# Side-chain substitutions in a minibinder against a DKNYY family protein

The binder covers a surface near the C-terminus of a DKNYY family protein from Bacteroidota. Helical segments there present small residues, tyrosines and acidic side chains, and an adjoining loop offers hydrogen-bonding groups and another tyrosine. The binder is a 71-residue helical miniprotein that meets this surface mainly through its second helix and the loop before it. All structures and binding outcomes described here are computed, not measured.

Target sequence: MTKNKPLTSLKIAGIVLLNLIIQSCHSQNFDLATLKLPVPESSITSKFKLEDDKFLVANLSQYSSLEKEALYFGGKSLYGSIDNSPTTSYLANGVKFFIDQKTKQIEAYRLGIKTTAETEKLVKVLEAKLGKTFYYYKDPDMSFRIWELNGITYFLEVNSTTVYNGEHTVSSDLHVVNNKAETFYNYIMAGGFGYYADYLNAKKKSTKKVYTYNDFLNEMKAEGSDYYLKKLVR

Starting binder sequence: SEAQRFLAEVRDIAEKGEANPKEVARMLARIVARFGLEYDKELLEAIENAKDNEELVELVEEFIEEVEKQL

Co-folded model of the target and the binder:
């Protein structure tokens, strides 16, 4: 809402100040957790200047931001950097958006969090919003969690042994993905999320009317396939 | 490349005997699917059915060598 008032030099300054306040409040309301993927890229580019990384991931164009205003998730600021280096991308927390250039839709985003405090905020917010994960396993160094809600999948990786500039941190990487972006969705499931891909393949091949993740776990136990089973956190 | 890093990780898992042949074959299948790589399906089946760890490692090395030609 912008109010136009009769203009003198003091009234002009008041109108300009009011417009700046309105614009500032509008940009402060952005929150990544509220994005209902897919969304038009214009819903983000109208608020933030994104850097074109000139890189494709699973046929999606990658764009990035380190801006504080782009780093809210679930009402919490994830803004931060190692050694107060907020413009050095390998030391700073950031967000990447993955855009289909044919449809101009954002199909996924990735939060790369270098800092321990912001990783702890992110984990807490995800658990508060999404509840207990159905998929949780960890190594001594890494943990992997998946949540799925309303056609969106949240892939959280936490690394407890990260070192940046000689400082030990607990870093995290969250991918939030439209399930219908199948090439990108399958791309993310490599590594520590690959066990979920194994479940989905088994589900596709199953003749059962309902094939659950617990059915898959029982099949893996019967097969003697314990590489991932020994890493499950119950 | 990222594909080469993932393939090297599976090689390491197989060499250390940390996963059985069926698990290793699933890991390789995910990588080739993720990066759209062509592969020898009979070789992947042989990996899945490897009789011991020595055979598994030999077959995995052959699989990785062939796949890496595309990278």
């Amino acid at each position: 809402m912008t109010k136009n008032k009769p203009l003198t030099s003091l009234k002009i300054a008041g109108i300009v100040l009011l417009n700046l306040i309105i614009q500032s409040c509008h940009s402060q309301n952005f929150d990544l957790a509220t994005l209902k993927l897919p969304v038009p890229e214009s819903s983000i580019t109208s608020k933030f200047k994104l850097e074109d990384d000139k890189f494709l991931v699973a046929n999606l164009s990658q764009y990035s931001s380190l801006e504080k205003e782009a780093l809210y998730f679930g009402g919490k600021s994830l803004y931060g950097s190692i050694d107060n280096s907020p413009t050095t991308s390998y030391l700073a927390n950031g967000v990447k958006f993955f855009i289909d250039q044919k449809t101009k839709q954002i199909e996924a985003y990735r939060l790369g969090i270098k800092t321990t405090a912001e990783t702890e905020k992110l984990v807490k917010v995800l658990e508060a919003k999404l509840g207990k994960t159905f998929y949780y396993y960890k190594d001594p160094d890494m943990s992997f969690r998946i949540w799925e809600l309303n056609g969106i999948t949240y892939f959280l990786e936490v690394n407890s042994t990260t070192v940046y500039n000689g400082e030990h941190t607990v870093s995290s990487d969250l991918h939030v993905v439209n399930n219908k972006a199948e090439t990108f969705y399958n791309y993310i499931m490599a590594g520590g999320f690959g066990y979920y891909a194994d479940y989905l393949n088994a589900k596709k091949k199953s003749t059962k009317k309902v094939y659950t993740y617990n059915d898959f776990l029982n099949e893996m136990k019967a097969e003697g396939s314990d590489y991932y089973l020994k890493k499950l956190v119950r | 490349s990222e594909a080469q890093r993932f393939l090297a990780e599976v090689r390491d898992i197989a060499e250390k005997g940390e996963a059985n042949p069926k698990e290793v074959a699933r890991m390789l299948a995910r990588i080739v699917a993720r990066f759209g790589l062509e592969y020898d399906k009979e070789l992947l089946e042989a990996i899945e059915n490897a009789k011991d760890n020595e055979e598994l490692v030999e077959l995995v090395e052959e699989f990785i060598e062939e796949v890496e030609k595309q990278l």

Substituted residues always belong to the binder. Each trial is compared with the current lead, the best design so far, which is initially the starting sequence.

## Serine in place of Arg34

Arg34, in helix 2, hydrogen-bonds to the backbone and side chain of target Tyr187 and rests against that residue and Ala190. The predicted outcome of serine here is a large loss of binding. The variant has no reliable bound arrangement, probably because serine is too short to cover this patch. Arg34 stays.

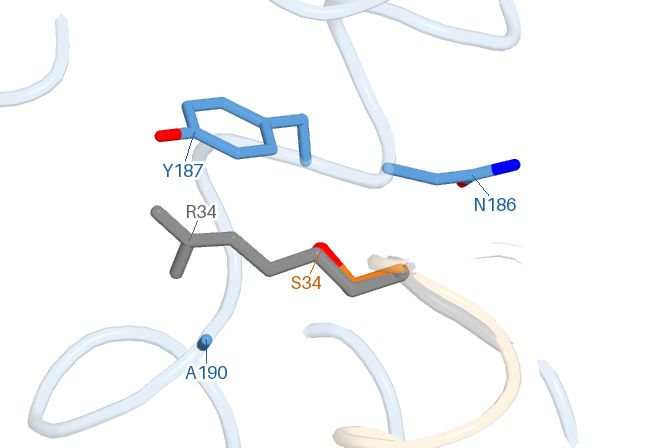
Serine (orange) in place of Arg34 (gray), overlaid on the earlier pose, with target Asn186, Tyr187 and Ala190 (blue). Each close-up shows one of several predicted models, with close polar atoms joined by dashes; the text follows the consensus of the predictions, so the two can differ.

## Histidine in place of Arg26 and lysine in place of Arg30

Both arginines project from helix 2 and form salt bridges with target Asp198. Arg26 also pairs with target Glu223 and hydrogen-bonds to Ser225, while Arg30 lies against target Gly194 and hydrogen-bonds to Tyr228. If we introduce histidine and lysine together, we see much looser predicted binding, and the binder cannot be placed with confidence. Histidine is shorter and mostly neutral, and lysine lacks arginine's broad hydrogen-bonding head, so either could disrupt the network. Neither is kept.

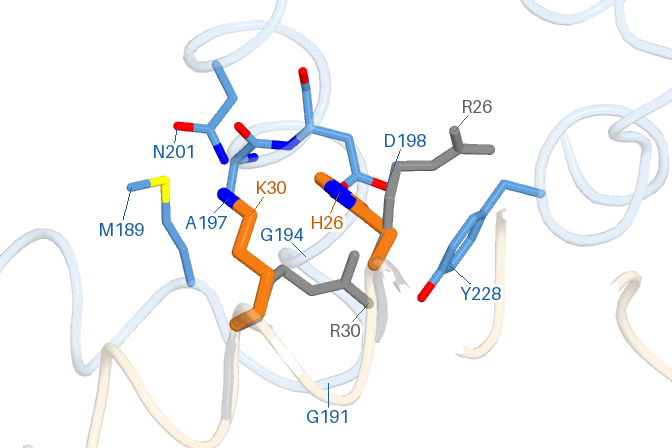
Histidine in place of Arg26 and lysine in place of Arg30, overlaid on the earlier pose, near target Gly194, Asp198 and Tyr228.

## Arginine in place of Glu2 and leucine in place of Phe6

In helix 1, Glu2 hydrogen-bonds to target Tyr187, whereas Phe6 has no consistent contact with the target. Swapping in arginine and leucine leaves a far weaker predicted binder. No dependable complex emerges, so contacts cannot explain the loss or assign it to either substitution. The current lead stands.

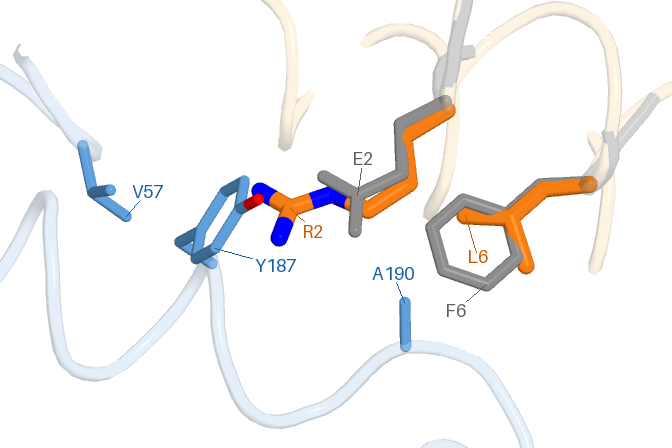
Arginine in place of Glu2 and leucine in place of Phe6, overlaid on the earlier pose, with target Val57, Tyr187 and Ala190.

## Valine in place of Arg34 and aspartate in place of Asn53

This trial replaces the arginine lying on target Tyr187 and Ala190, along with Asn53, a helix 4 residue with no regular target partner. Against the current lead, the pair is predicted to bind far more weakly, and its placement is uncertain. Valine plausibly gives up arginine's hydrogen bonds without supplying enough surface in return, although the aspartate may contribute. Both are set aside.

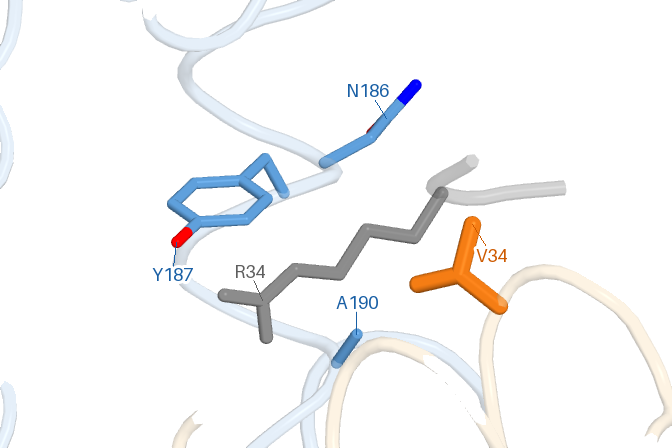
Valine in place of Arg34, with target Asn186, Tyr187 and Ala190.

## Alanine in place of Arg30

Arg30 reaches across target Gly194 to Asp198 and Tyr228. Carrying alanine instead, the binder is severely impaired in predicted binding and has no well-defined position on the target. A methyl group can supply neither the salt bridge nor the hydrogen bond, which likely accounts for the loss. Arg30 is retained.

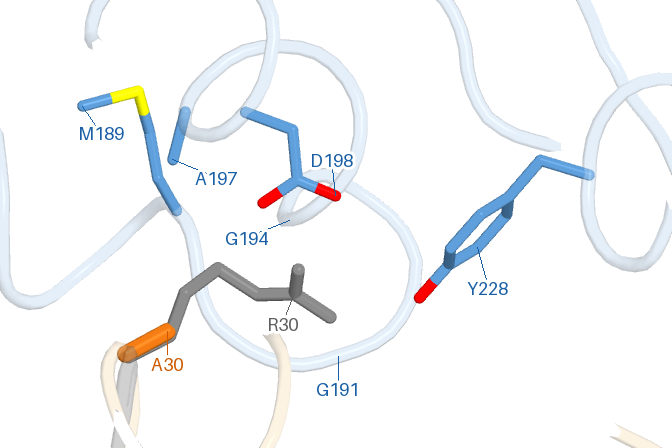
Alanine in place of Arg30, overlaid on the earlier pose, near target Gly194, Asp198 and Tyr228.

## Asparagine in place of Arg26

Arg26 links target Asp198, Glu223 and Ser225. The computed outcome of asparagine at this position is a large loss of binding, with no trustworthy bound geometry. This acidic region appears to need a long, positively charged side chain, and asparagine is short and neutral. The arginine remains.

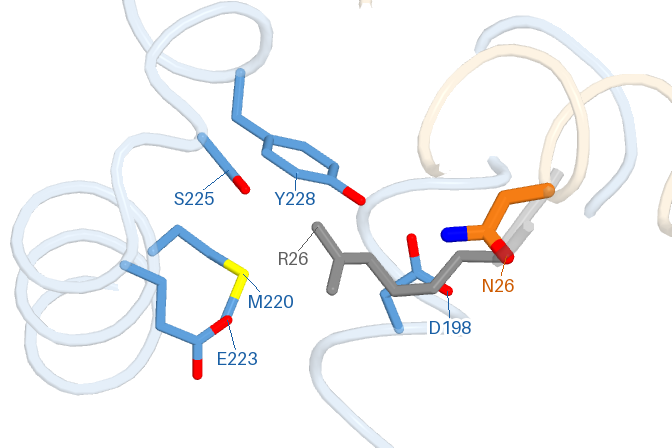
Asparagine in place of Arg26, near target Asp198, Glu223 and Ser225.

## Glycine in place of Ala19 and leucine in place of Val60

Ala19, in the loop before helix 2, touches target Tyr227, while Val60 in helix 4 makes no lasting target contact. If we introduce glycine and leucine, modelled binding becomes much looser and the complex is poorly defined. Glycine removes a contacting methyl group and may loosen the loop, and leucine could disturb the binder's own packing. The trial cannot separate these effects, and neither substitution is carried forward.

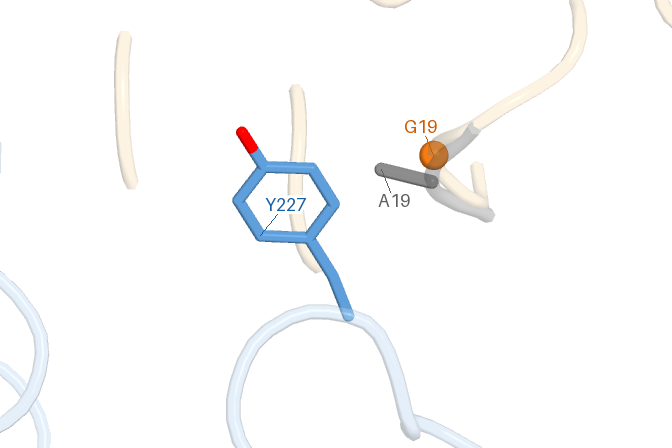
Glycine in place of Ala19, overlaid on the earlier pose, with target Tyr227.

## Phenylalanine in place of Asn20

From the same binder loop, Asn20 hydrogen-bonds to target Ser225 and the backbone of Gly224. Swapping in phenylalanine leaves a design expected to bind far more weakly, with no settled orientation. The likely reason is that the ring cannot reproduce the amide's hydrogen bonds to this polar turn. Asn20 stays.

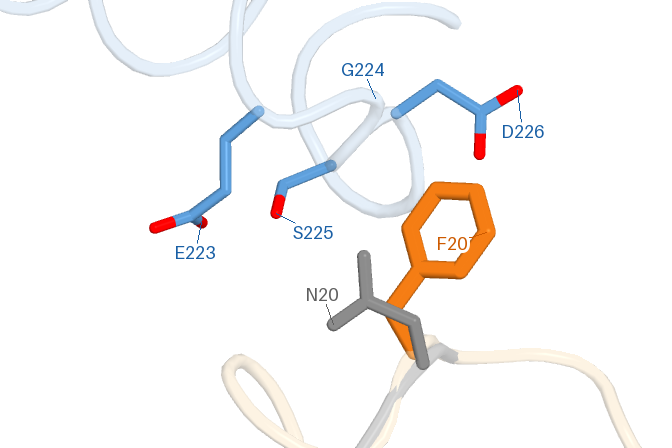
Phenylalanine in place of Asn20, overlaid on the earlier pose, with target Glu223, Gly224, Ser225 and Asp226.

## Phenylalanine in place of Arg34

Arg34 provides hydrogen bonds to target Tyr187 as well as contact with Ala190. Against the current lead, the phenylalanine variant is predicted to bind far more strongly. Its ring lies against target Asn186 and Ala190. The gain comes despite the loss of the arginine's hydrogen bonds and, elsewhere, of the salt bridge between binder Arg26 and target Asp198.

Taken with the serine and valine trials, this suggests that the patch rewards broad nonpolar coverage, which arginine's long chain supplies in part and an aromatic ring supplies better. The Phe34 variant becomes the current lead.

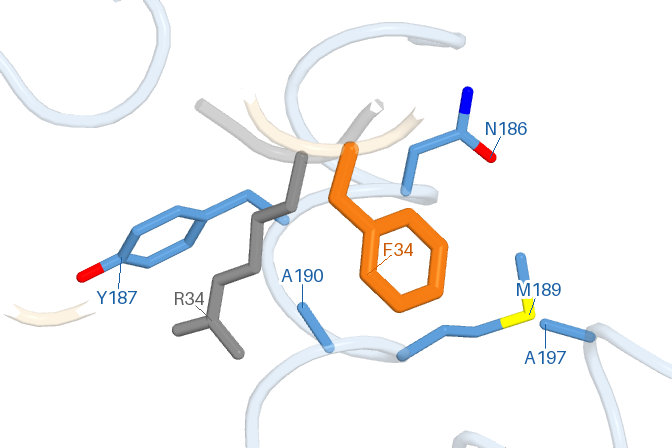
Phenylalanine in place of Arg34, near target Asn186, Tyr187 and Ala190.

## Threonine in place of Asn20

In the new lead, Asn20 hydrogen-bonds to target Ser225. Carrying threonine, the binder is greatly impaired in computed binding, and no convincing complex forms. Polarity alone seems insufficient, since the hydroxyl on this shorter, branched side chain may not reach where the amide does. Asparagine is kept.

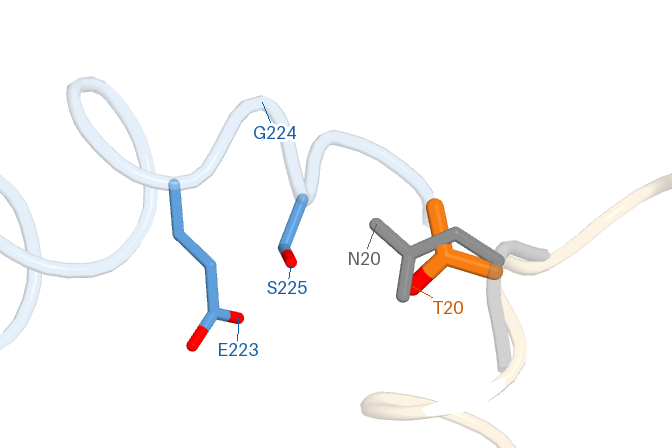
Threonine in place of Asn20, overlaid on the earlier pose, with target Glu223, Gly224 and Ser225.

## Tyrosine in place of Arg30

Arg30 lies along target Gly194 and Asp198, pairing with the aspartate and hydrogen-bonding to Tyr228. The predicted outcome of tyrosine is a large loss of binding, leaving the interface unresolved. As with alanine, the positive charge is gone, and bulk with a hydroxyl apparently cannot replace it. The current lead is unchanged.

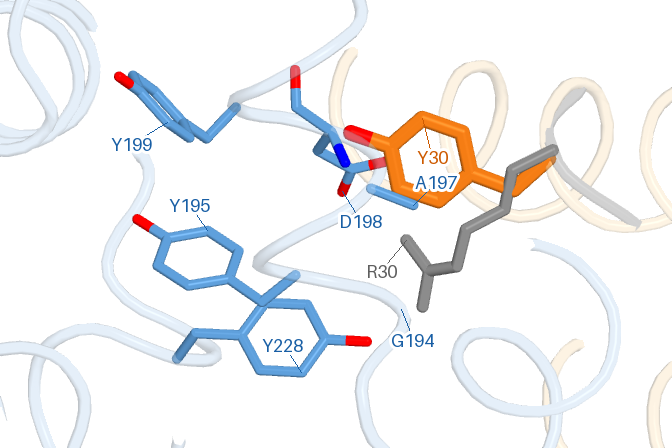
Tyrosine in place of Arg30, overlaid on the earlier pose, near target Gly194, Asp198 and Tyr228.

## Glutamine in place of Glu23

Glu23, in helix 2, sits against target Ser225 and Tyr227 and hydrogen-bonds to the backbone of Asp226 and Tyr227, close to the negative charge of Asp226. If we introduce glutamine, we see much looser predicted binding and no reliable placement. A carboxylate can accept hydrogen bonds from backbone NH groups through both oxygens, and that ability probably outweighs the nearby repulsion. Glu23 remains.

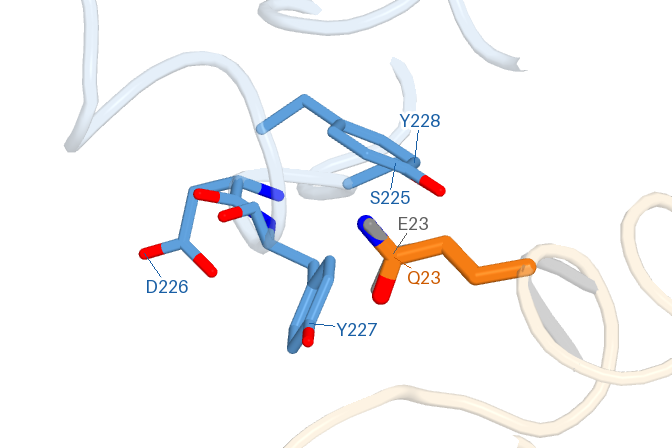
Glutamine in place of Glu23, overlaid on the earlier pose, near target Ser225, Asp226 and Tyr227.

## Leucine in place of Phe6

In the current lead, Phe6 only grazes target Ala190. Swapping in leucine leaves a stronger predicted binder. Leu6 settles against Ala190, perhaps because its flexible side chain fits better beside binder Phe34. The earlier unfavorable trial of Leu6 also carried Arg2 and Arg34, so the benefit appears to depend on the surrounding residues. Leu6 joins the current lead.

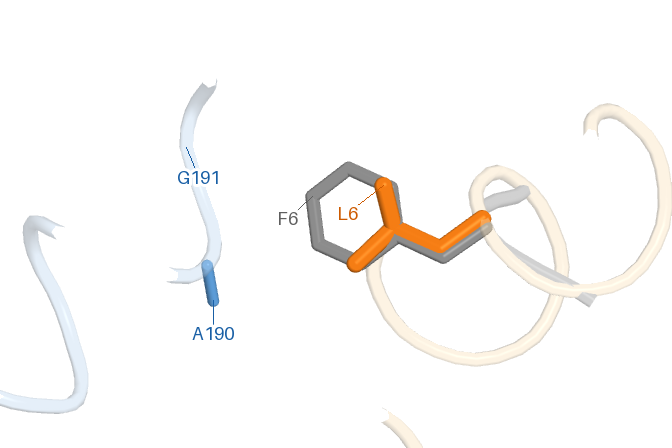
Leucine in place of Phe6, with target Ala190 and Gly191.

## Arginine in place of Glu2 and leucine in place of Glu18

Glu2 now has no persistent target contact, and Glu18, in the binder loop, rests on target Tyr227. Against the current lead, the double substitution gives stronger predicted binding. Arg2 lies against target Tyr187 and hydrogen-bonds to its backbone, while Leu18 maintains the contact with Tyr227.

The added contact, a more hydrophobic partner for the tyrosine, or less negative charge facing an acidic site could each help, and neither substitution can be credited alone. Both are carried forward. Arg2 and Leu6, unfavorable together in the starting design, are thus accommodated alongside Phe34 and Leu18.

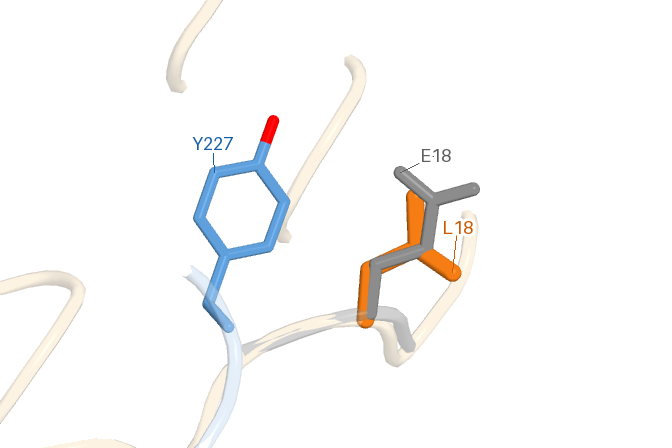
Leucine in place of Glu18, with target Tyr227.

## Glutamate in place of Leu18 and valine in place of Phe34

Leu18 touches target Tyr227, and Phe34 now covers target Met189, Ala190 and Ala197. Carrying glutamate and valine, the binder is impaired in predicted binding relative to the current lead. Glu18 still meets Tyr227, and Val34 contacts target Asn186, Tyr187 and Ala190. Binder Arg26 and Phe35 gain contacts with target Asp198 and Tyr187, respectively.

Valine's failure to reach Met189 and Ala197 fits a preference for a large side chain, but the restored glutamate may share responsibility. Neither substitution is adopted.

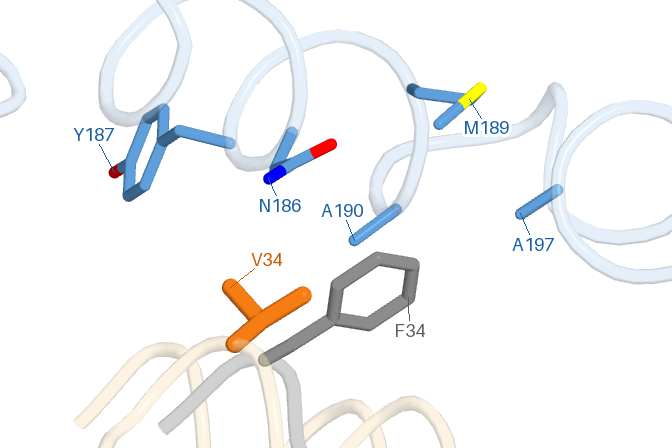
Valine in place of Phe34, with target Asn186, Tyr187, Met189, Ala190 and Ala197.

## What the target asks of a binder

The best design overall carries Arg2, Leu6, Leu18 and Phe34. It is predicted to bind far better than the starting design, and its interface is modelled with confidence.

Final binder sequence: SRAQRLLAEVRDIAEKGLANPKEVARMLARIVAFFGLEYDKELLEAIENAKDNEELVELVEEFIEEVEKQL

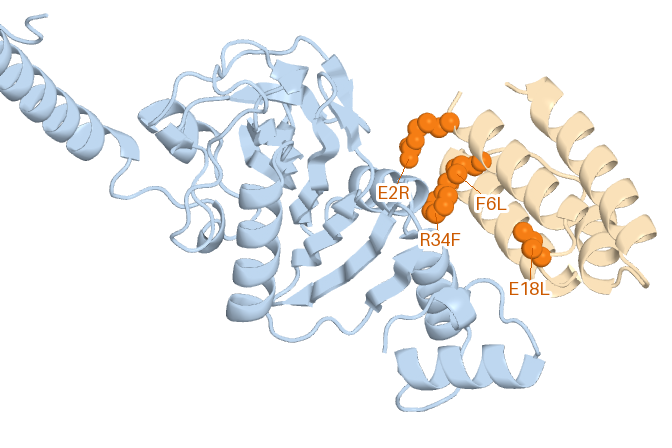
The final complex, with the target in pale blue, the binder in pale orange and side chains that differ from the start as orange spheres.

The predictions favor a specific polar network flanked by nonpolar contacts. Arginines at binder positions 26 and 30 pair with target Glu223 and Asp198, while binder Asn20 and Glu23 hydrogen-bond to the target loop from Gly224 to Tyr227. On one flank, binder Ile13, Leu18, Ala19 and Met27 gather around target Tyr227. On the other, the patch around target Ala190 favors a large aromatic side chain at position 34 and, with that present, leucine at position 6. Arginine at position 2 reaches target Tyr187, although its predicted benefit is seen only together with Leu18.

The predictions argue against small side chains at position 34, against shortening or neutralizing Arg26 and Arg30, and against exchanging Asn20 or Glu23, even for the polar alternatives threonine and glutamine.